# Substitutions in a nanobody designed against a Paraburkholderia HPr domain-containing protein

The target is an HPr domain-containing protein from Paraburkholderia.

Target sequence: MVDALIRVTARWGVDETVAAEFAATAATFASDVICTANGRHVNGKDAMSVMSLRARRDTPVRILVAGPDERDALHALSAILSASKCGALQYMQPRPRCTPAIAER

Starting nanobody, numbered sequentially: EVQLVESGGGLVQAGGSLRLSCVASGIDANLKHMAWYRQPPGNERDWVATIRKDKTAYADSVKGRFTVSRDNAKNTLYLQMNSLEPEDTATYYCWDVFREIWGQGTLVTVSS

Folding the sequences together gives this model.
Amino acid sequence: MVDALIRVTARWGVDETVAAEFAATAATFASDVICTANGRHVNGKDAMSVMSLRARRDTPVRILVAGPDERDALHALSAILSASKCGALQYMQPRPRCTPAIAER
Amino acid sequence: EVQLVESGGGLVQAGGSLRLSCVASGIDANLKHMAWYRQPPGNERDWVATIRKDKTAYADSVKGRFTVSRDNAKNTLYLQMNSLEPEDTATYYCWDVFREIWGQGTLVTVSS
């Protein structure tokens, strides 16, 4: 089991589009995914459940992952919550990379 | 280091088809976990499709019309776009999930 606390950097938070991407990406992994924010615990593979977190920009979201591909899943899902900082044209160089703002500690 | 280059964009009439390519180059280039995004003019970048191993996923707006695939021998990611609509007009980007790198983008314009 692995986990990370990611502060949402998407401008509109975890809206319908971000939730759909998150859940669909999670579904490509064999591991189970639980997301926690705003006092809710939801299945990270269900887009409507992920939307129900009501996570806005800067909301801390805990991603818990358990399974054979848990580290790869945590990496991919963490990147989705912070992807808005990687605006395509400004970040096309090999560096700098987008890193989650609060994924340390 | 790995670089991604998209190609295959252009002008197409509504109802038409295009296939986009994303070629990965560099030492240890591979396409294990990739995604397509698009940025419509004046809008933010939207997720389109993801491919990981043998699994694929699509945004609802493109499901049934777009197909993502991969040719590992050529280190190339594809996006087959059918039944194109004017709202599909955007710059399309490939994204390497684990390397966290973008391609430069390829413009698709769908005329009515």

All structures and binding outcomes described here come from prediction, and none has been measured.

## Mutant 1: p.Phe98Lys

In the starting design, the first template, CDR3 residue Phe98 rests against target Asp72 and His75. Carrying p.Phe98Lys, the nanobody is predicted to be a much stronger binder than the template.

Lys98 and its neighbour Val97 each gain a backbone hydrogen bond with target His75, and binder Glu100 now packs against that histidine. Binder Asp60 also comes near the like-charged target Glu16. Lysine may suit the acidic surroundings of target Asp72 better than an aromatic ring and let the loop backbone settle, although no salt bridge appears. This mutant becomes the template.

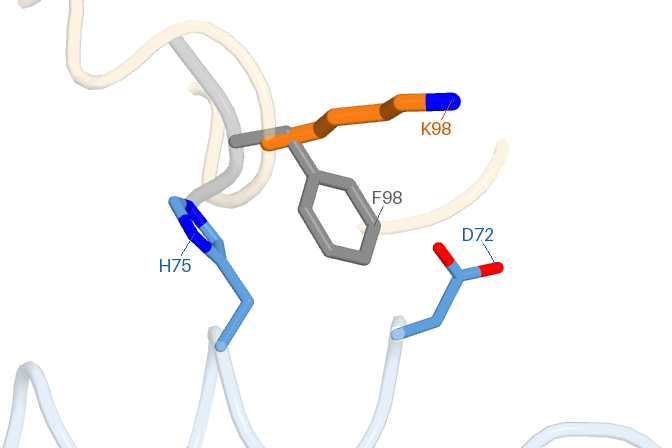
The p.Phe98Lys site with target Asp72 and His75, showing the old side chain in gray, the new in orange and target residues in blue. The close-ups each come from a single predicted structure, whose polar contacts are dashed; some don't hold up in repeat predictions, and the text doesn't count them.

## Mutant 2: p.Lys32Asp + p.Glu100Gln

Lys32 in CDR1 only grazes target Asp72, while Glu100 in CDR3 packs against and hydrogen-bonds to target His75. With these substitutions, the modelled interaction is reinforced.

Asp32 has no persistent target contact, and Gln100 keeps both interactions with the histidine. The nanobody shifts, and its Ala57 loses contact with target Ala24. A neutral amide may be preferable on this rather acidic surface, but neither substitution can be credited separately. Both are carried into the template.

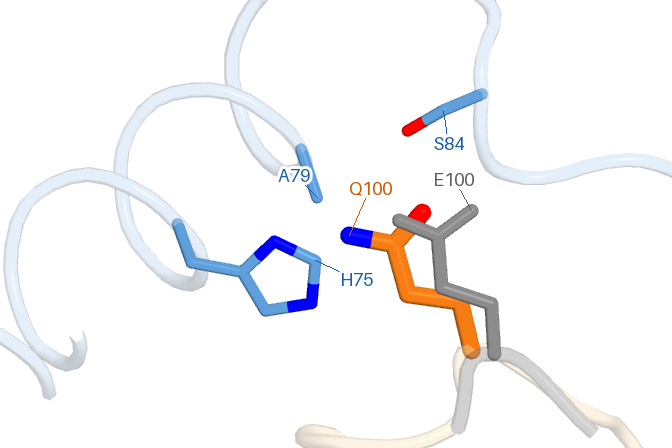
The p.Glu100Gln site with target His75, Ala79 and Ser84.

## Mutant 3: p.Val97Met + p.Gln100Asp

In CDR3, Val97 sits against target Ala76, and Gln100 hydrogen-bonds to target His75. Next to the template, this mutant is predicted to bind far worse.

In a shifted pose, Met97 has a backbone hydrogen bond with target His75 and reaches target Ile80, while Asp100 finds no lasting partner. Binder Trp95 gains contact with target Ala79, but binder Lys55 loses its hydrogen bond to the backbone of target Ala27. Aspartate may be too short for the histidine, or methionine too long for the space valine fills. Neither is kept.

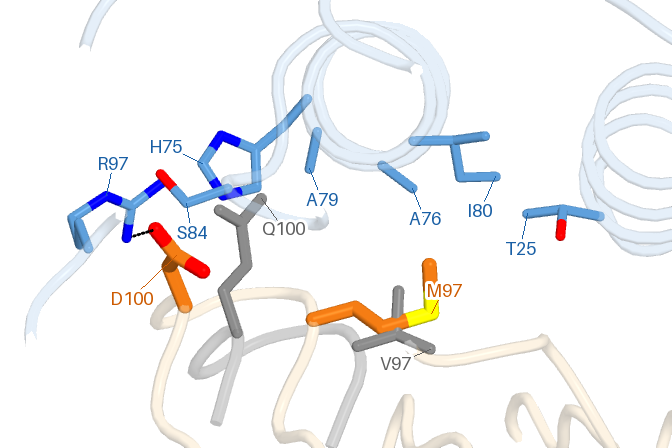
The p.Val97Met + p.Gln100Asp sites with target residues including His75, Ala76, Ala79 and Ile80.

## Mutant 4: p.Thr50Glu

Thr50 in CDR2 makes only marginal contact with target Thr25. The binder with p.Thr50Glu is expected to underperform the template by a wide margin.

The complex cannot be modelled reliably, so the new contacts are unknown. A longer, negative side chain could crowd the interface or be repelled by nearby target Glu21. The template keeps Thr50.

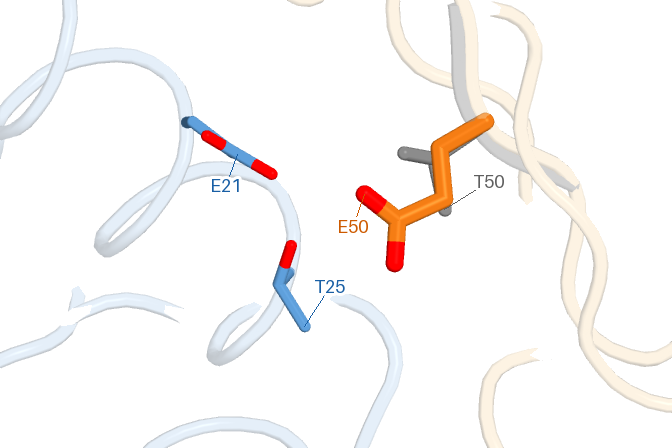
The p.Thr50Glu substitution overlaid on the template pose, with target Glu21 and Thr25.

## Mutant 5: p.His33Phe

His33 in CDR1 lies against target Phe29. The substitution seems to diminish predicted affinity sharply.

Phe33 touches target Thr25 and Ala76 as well as Phe29. The pose moves, and binder Glu44 gains a salt bridge with target Arg11, while binder Lys55 loses its bond to the target Ala27 backbone. The added contacts do not explain the decline; possibly the larger, nonpolar ring displaces CDR2 from its preferred position. His33 is retained.

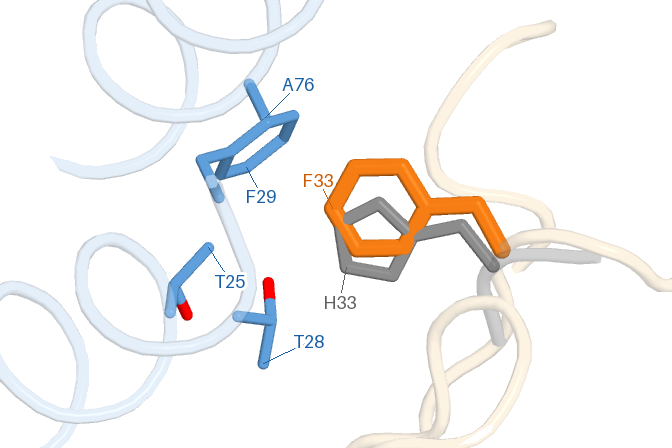
The p.His33Phe site with target Thr25, Thr28, Phe29 and Ala76.

## Mutant 6: p.Arg52Asp + p.Val97Ile

Arg52 in CDR2 hydrogen-bonds to the backbone of target Thr28, lies along target Thr28 and Phe29, and forms a salt bridge with target Asp69. Binder Val97 contacts target Ala76. The computed effect on binding, judged against the template, is a large reduction.

No dependable binding mode emerges. Aspartate puts a negative charge where arginine pairs with a carboxylate, a plausible cause, though the extra bulk of isoleucine may contribute. The template stands.

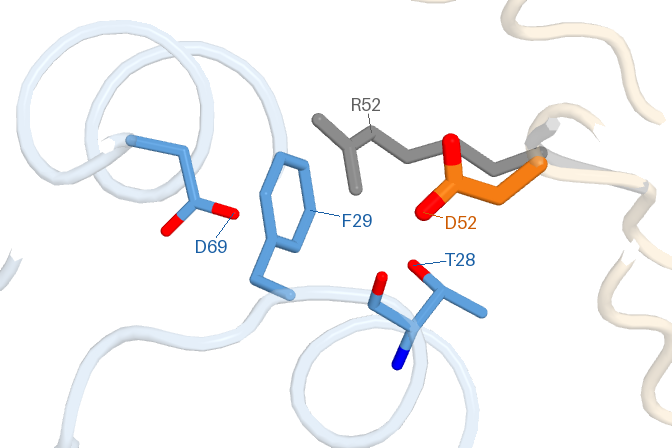
The p.Arg52Asp substitution overlaid on the template pose, with target Thr28, Phe29 and Asp69.

## Mutant 7: p.Arg52Met

Here binder Arg52, which engages target Thr28, Phe29 and Asp69, is replaced alone. Carrying p.Arg52Met, the nanobody is predicted to be a much weaker binder than the template.

Its placement on the target is uncertain. Methionine preserves a long, flexible side chain but lacks the charged, hydrogen-donating guanidinium group, which suggests that packing alone is insufficient here. Arg52 stays.

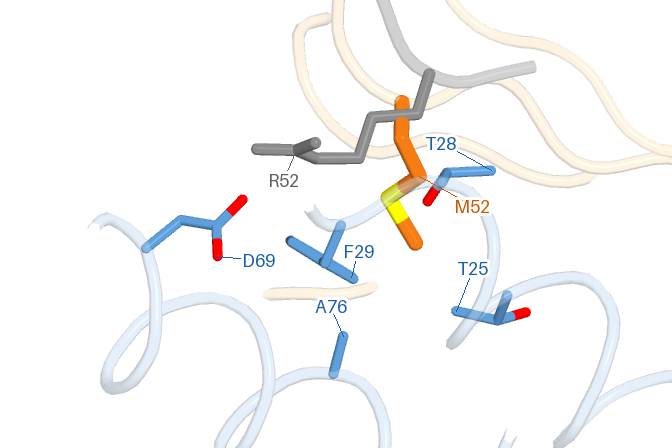
The p.Arg52Met site with target Thr25, Thr28, Phe29, Asp69 and Ala76.

## Mutant 8: p.Arg52Thr + p.Val97Leu

Binder Arg52 links target Thr28 and Asp69, and binder Val97 meets target Ala76. With these substitutions, the modelled interaction is severely undermined.

No trustworthy pose is obtained. Threonine can form hydrogen bonds but is uncharged and probably too short to stand in for arginine. The effect of leucine cannot be separated, and neither substitution is adopted.

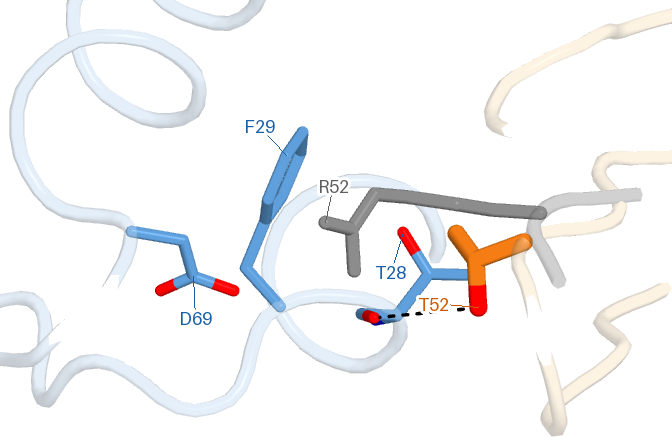
The p.Arg52Thr site with target Thr28, Phe29 and Asp69.

## Mutant 9: p.His33Phe + p.Gln100Glu

Binder His33 contacts target Phe29, while Gln100, here returned to its starting identity, bonds to target His75. Next to the template, this mutant is expected to bind far worse.

Phe33 again meets target Thr25, Phe29 and Ala76, and Glu100 only brushes target His75, Ala79 and Gln90. Binder Ala57 regains target Ala24, but Val97 leaves target Ala76, and binder Lys55 and Lys98 lose their hydrogen bonds to target Ala27 and His75, respectively.

Because p.His33Phe is strongly unfavourable alone, it may be enough to explain this result. Glu100 does bond to target His75 in earlier designs, so its detachment appears to depend on context. The template is unchanged.

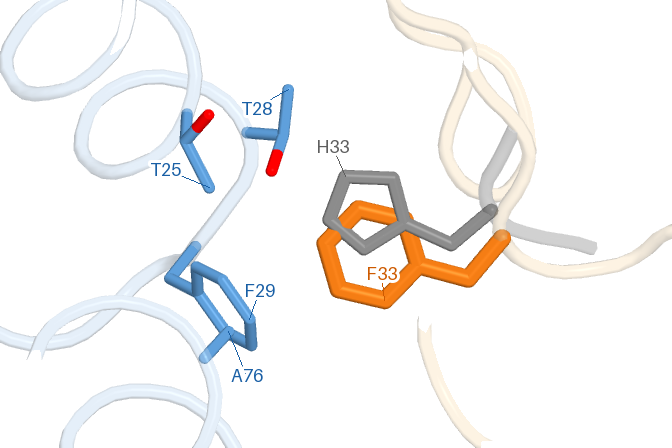
The p.His33Phe site in the double mutant, with target Thr25, Thr28, Phe29 and Ala76.

## Mutant 10: p.Arg52Glu + p.Trp95Glu

Binder Arg52 pairs with target Asp69, and Trp95 in CDR3 leans on target Lys85. The binder with both glutamates is predicted to fall far short of the template.

The prediction yields no reliable arrangement. Charge reversal at position 52 and loss of a broad aromatic surface at position 95 could each contribute. Neither is carried forward.

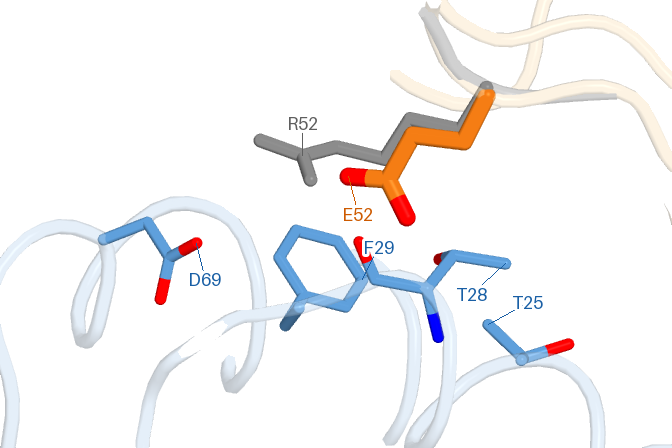
The p.Arg52Glu substitution overlaid on the template pose, with target Thr25, Thr28, Phe29 and Asp69.

## Mutant 11: p.His33Pro + p.Arg52Val

Binder His33 and Arg52 both touch target Phe29, from CDR1 and CDR2 respectively. Together, the substitutions seem to diminish computed affinity greatly.

The pose is too uncertain to assign contacts. Valine cannot supply the polar interactions of arginine, and proline may also distort the CDR1 backbone. Both are discarded.

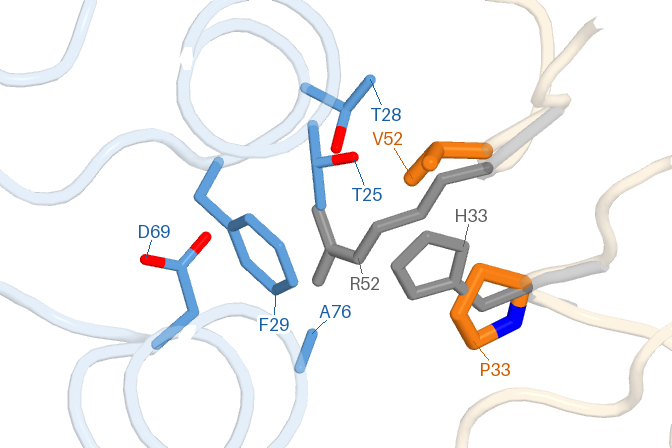
The p.His33Pro + p.Arg52Val substitutions overlaid on the template pose, with target Thr25, Thr28, Phe29, Asp69 and Ala76.

## Mutant 12: p.Arg52Ser + p.Lys98Gly

Binder Arg52 engages target Thr28, Phe29 and Asp69, while binder Lys98 has a backbone hydrogen bond with target His75. The predicted effect on binding, relative to the template, is a steep reduction.

No well-defined complex results. Serine lacks the reach and charge of arginine. Glycine can still form backbone bonds but may loosen CDR3, so either change could matter. The template keeps both residues.

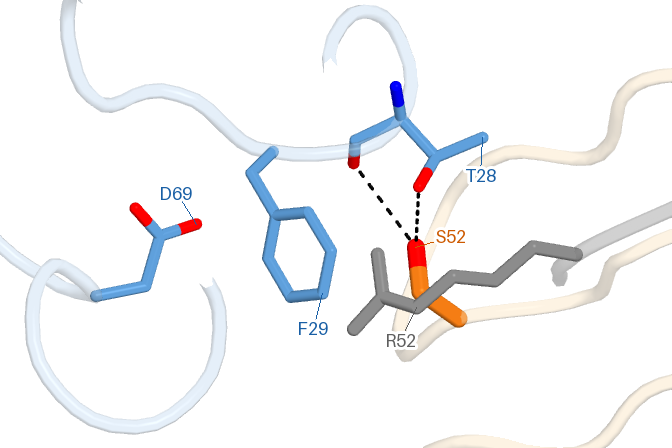
The p.Arg52Ser site with target Thr28, Phe29 and Asp69.

## Mutant 13: p.His33Arg + p.Val97Glu

Binder His33 and Val97 contact two nonpolar target residues, Phe29 and Ala76. Carrying these substitutions, the nanobody is expected to be a far weaker binder than the template.

It cannot be positioned with confidence. Burying charged groups against this patch is probably costly, although the share of each is unknown. Neither is kept.

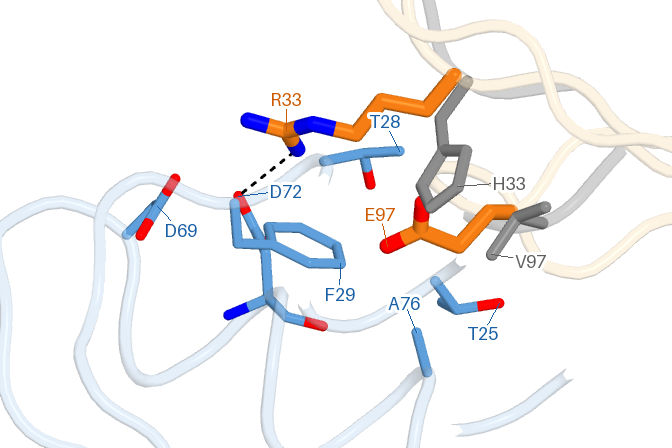
The p.His33Arg + p.Val97Glu sites with target residues including Phe29, Asp69, Asp72 and Ala76.

## Mutant 14: p.Thr50Ser + p.Arg52Leu

Within CDR2, Thr50 lightly touches target Thr25, and Arg52 bonds to target Thr28 and Asp69. Owing to this pair, the modelled interaction is heavily undermined.

The binding geometry is unresolved. Leucine, like methionine, offers only nonpolar contact, which could account for the result without any effect from serine. The template remains in place.

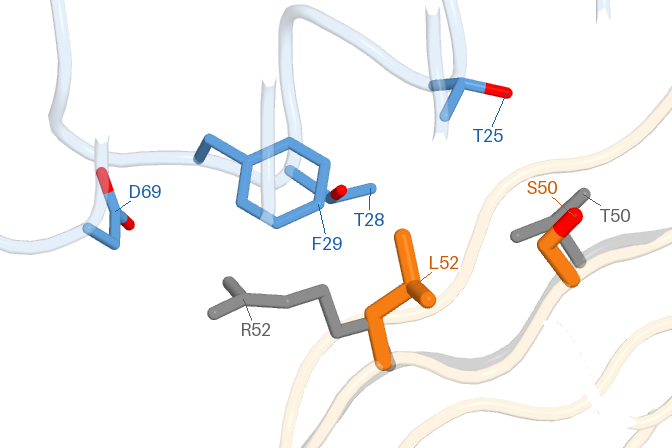
The p.Thr50Ser + p.Arg52Leu sites with target Thr25, Thr28, Phe29 and Asp69.

## Mutant 15: p.Arg52Glu

Binder Arg52, the salt-bridge partner of target Asp69, becomes glutamate with Trp95 left intact. Next to the template, this mutant is predicted to bind far worse.

No credible pose is found, consistent with repulsion replacing the salt bridge. This substitution suffices for a large loss, so mutant 10 does not establish the importance of Trp95. Arg52 is retained.

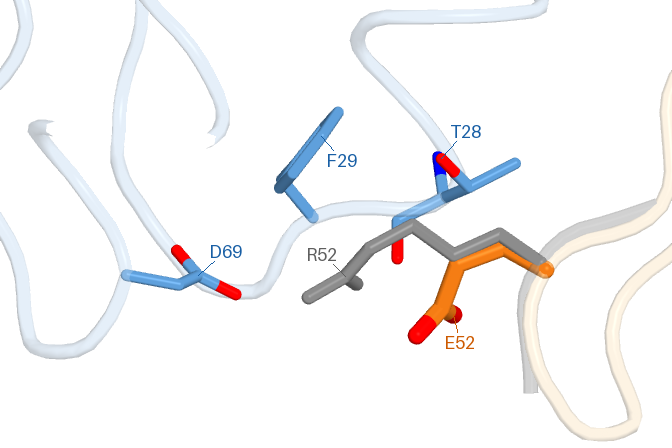
The single p.Arg52Glu substitution overlaid on the template pose, with target Thr28, Phe29 and Asp69.

## Mutant 16: p.Arg52Pro + p.Gln100Ala

Binder Arg52 hydrogen-bonds to the target Thr28 backbone, and binder Gln100 to target His75. The binder with both substitutions is computed to underperform the template greatly.

Its orientation on the target is undetermined. Neither new side chain can form hydrogen bonds, and proline may additionally strain CDR2. Neither is adopted.

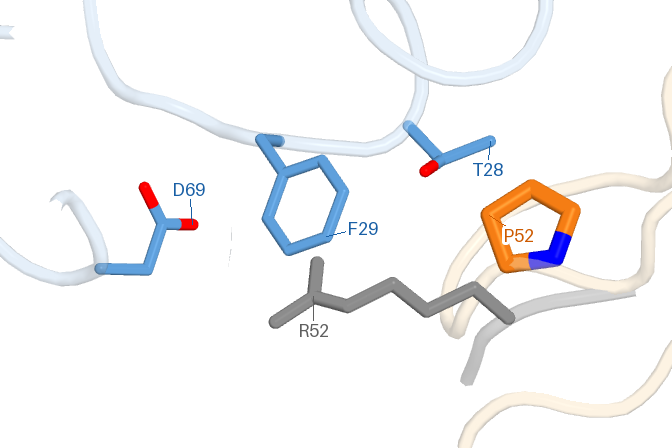
The p.Arg52Pro substitution overlaid on the template pose, with target Thr28, Phe29 and Asp69.

## Final design and target preferences

The best design is mutant 2, which carries p.Lys32Asp + p.Phe98Lys + p.Glu100Gln. It has a confidently modelled interface and is predicted to bind far better than the starting nanobody.

Final sequence: EVQLVESGGGLVQAGGSLRLSCVASGIDANLDHMAWYRQPPGNERDWVATIRKDKTAYADSVKGRFTVSRDNAKNTLYLQMNSLEPEDTATYYCWDVKRQIWGQGTLVTVSS

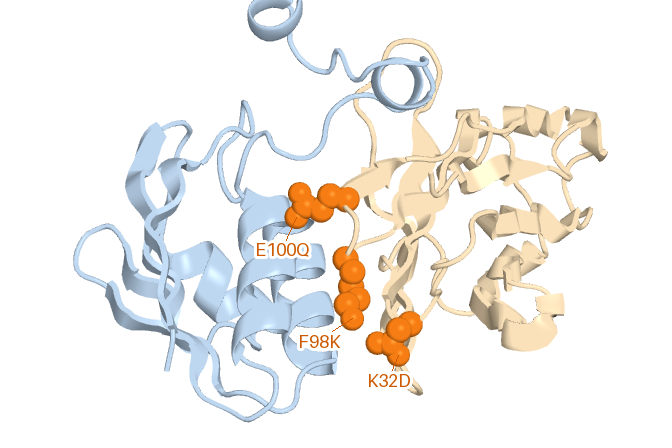
The final complex, with the target in pale blue, the binder in pale orange and side chains that differ from the start as orange spheres.

The predictions favour arginine at binder position 52, where one side chain bonds to the target Thr28 backbone, packs against target Phe29 and pairs with target Asp69. Around target His75, they favour lysine over phenylalanine at position 98 and a hydrogen-bonding glutamine at position 100, although the gain from glutamine is seen only together with Asp32. Binder His33 and the compact Val97 appear to suit target Phe29 and Ala76, with the caveat that Val97 is never changed alone.

Aromatic binder residues extend the modelled interface, though none is tested in isolation. Tyr37 hydrogen-bonds to target Glu21 and Lys85, Trp47 covers target Ala20, Glu21 and Ala24, and Trp95 and Trp102 both contact target Lys85.

The predictions disfavour replacing Arg52, placing glutamate at position 50 or phenylalanine at position 33, and introducing charges at positions 33 and 97 together. They also tend to favour poses that preserve the bond from binder Lys55 to the target Ala27 backbone, even over those that add packing elsewhere.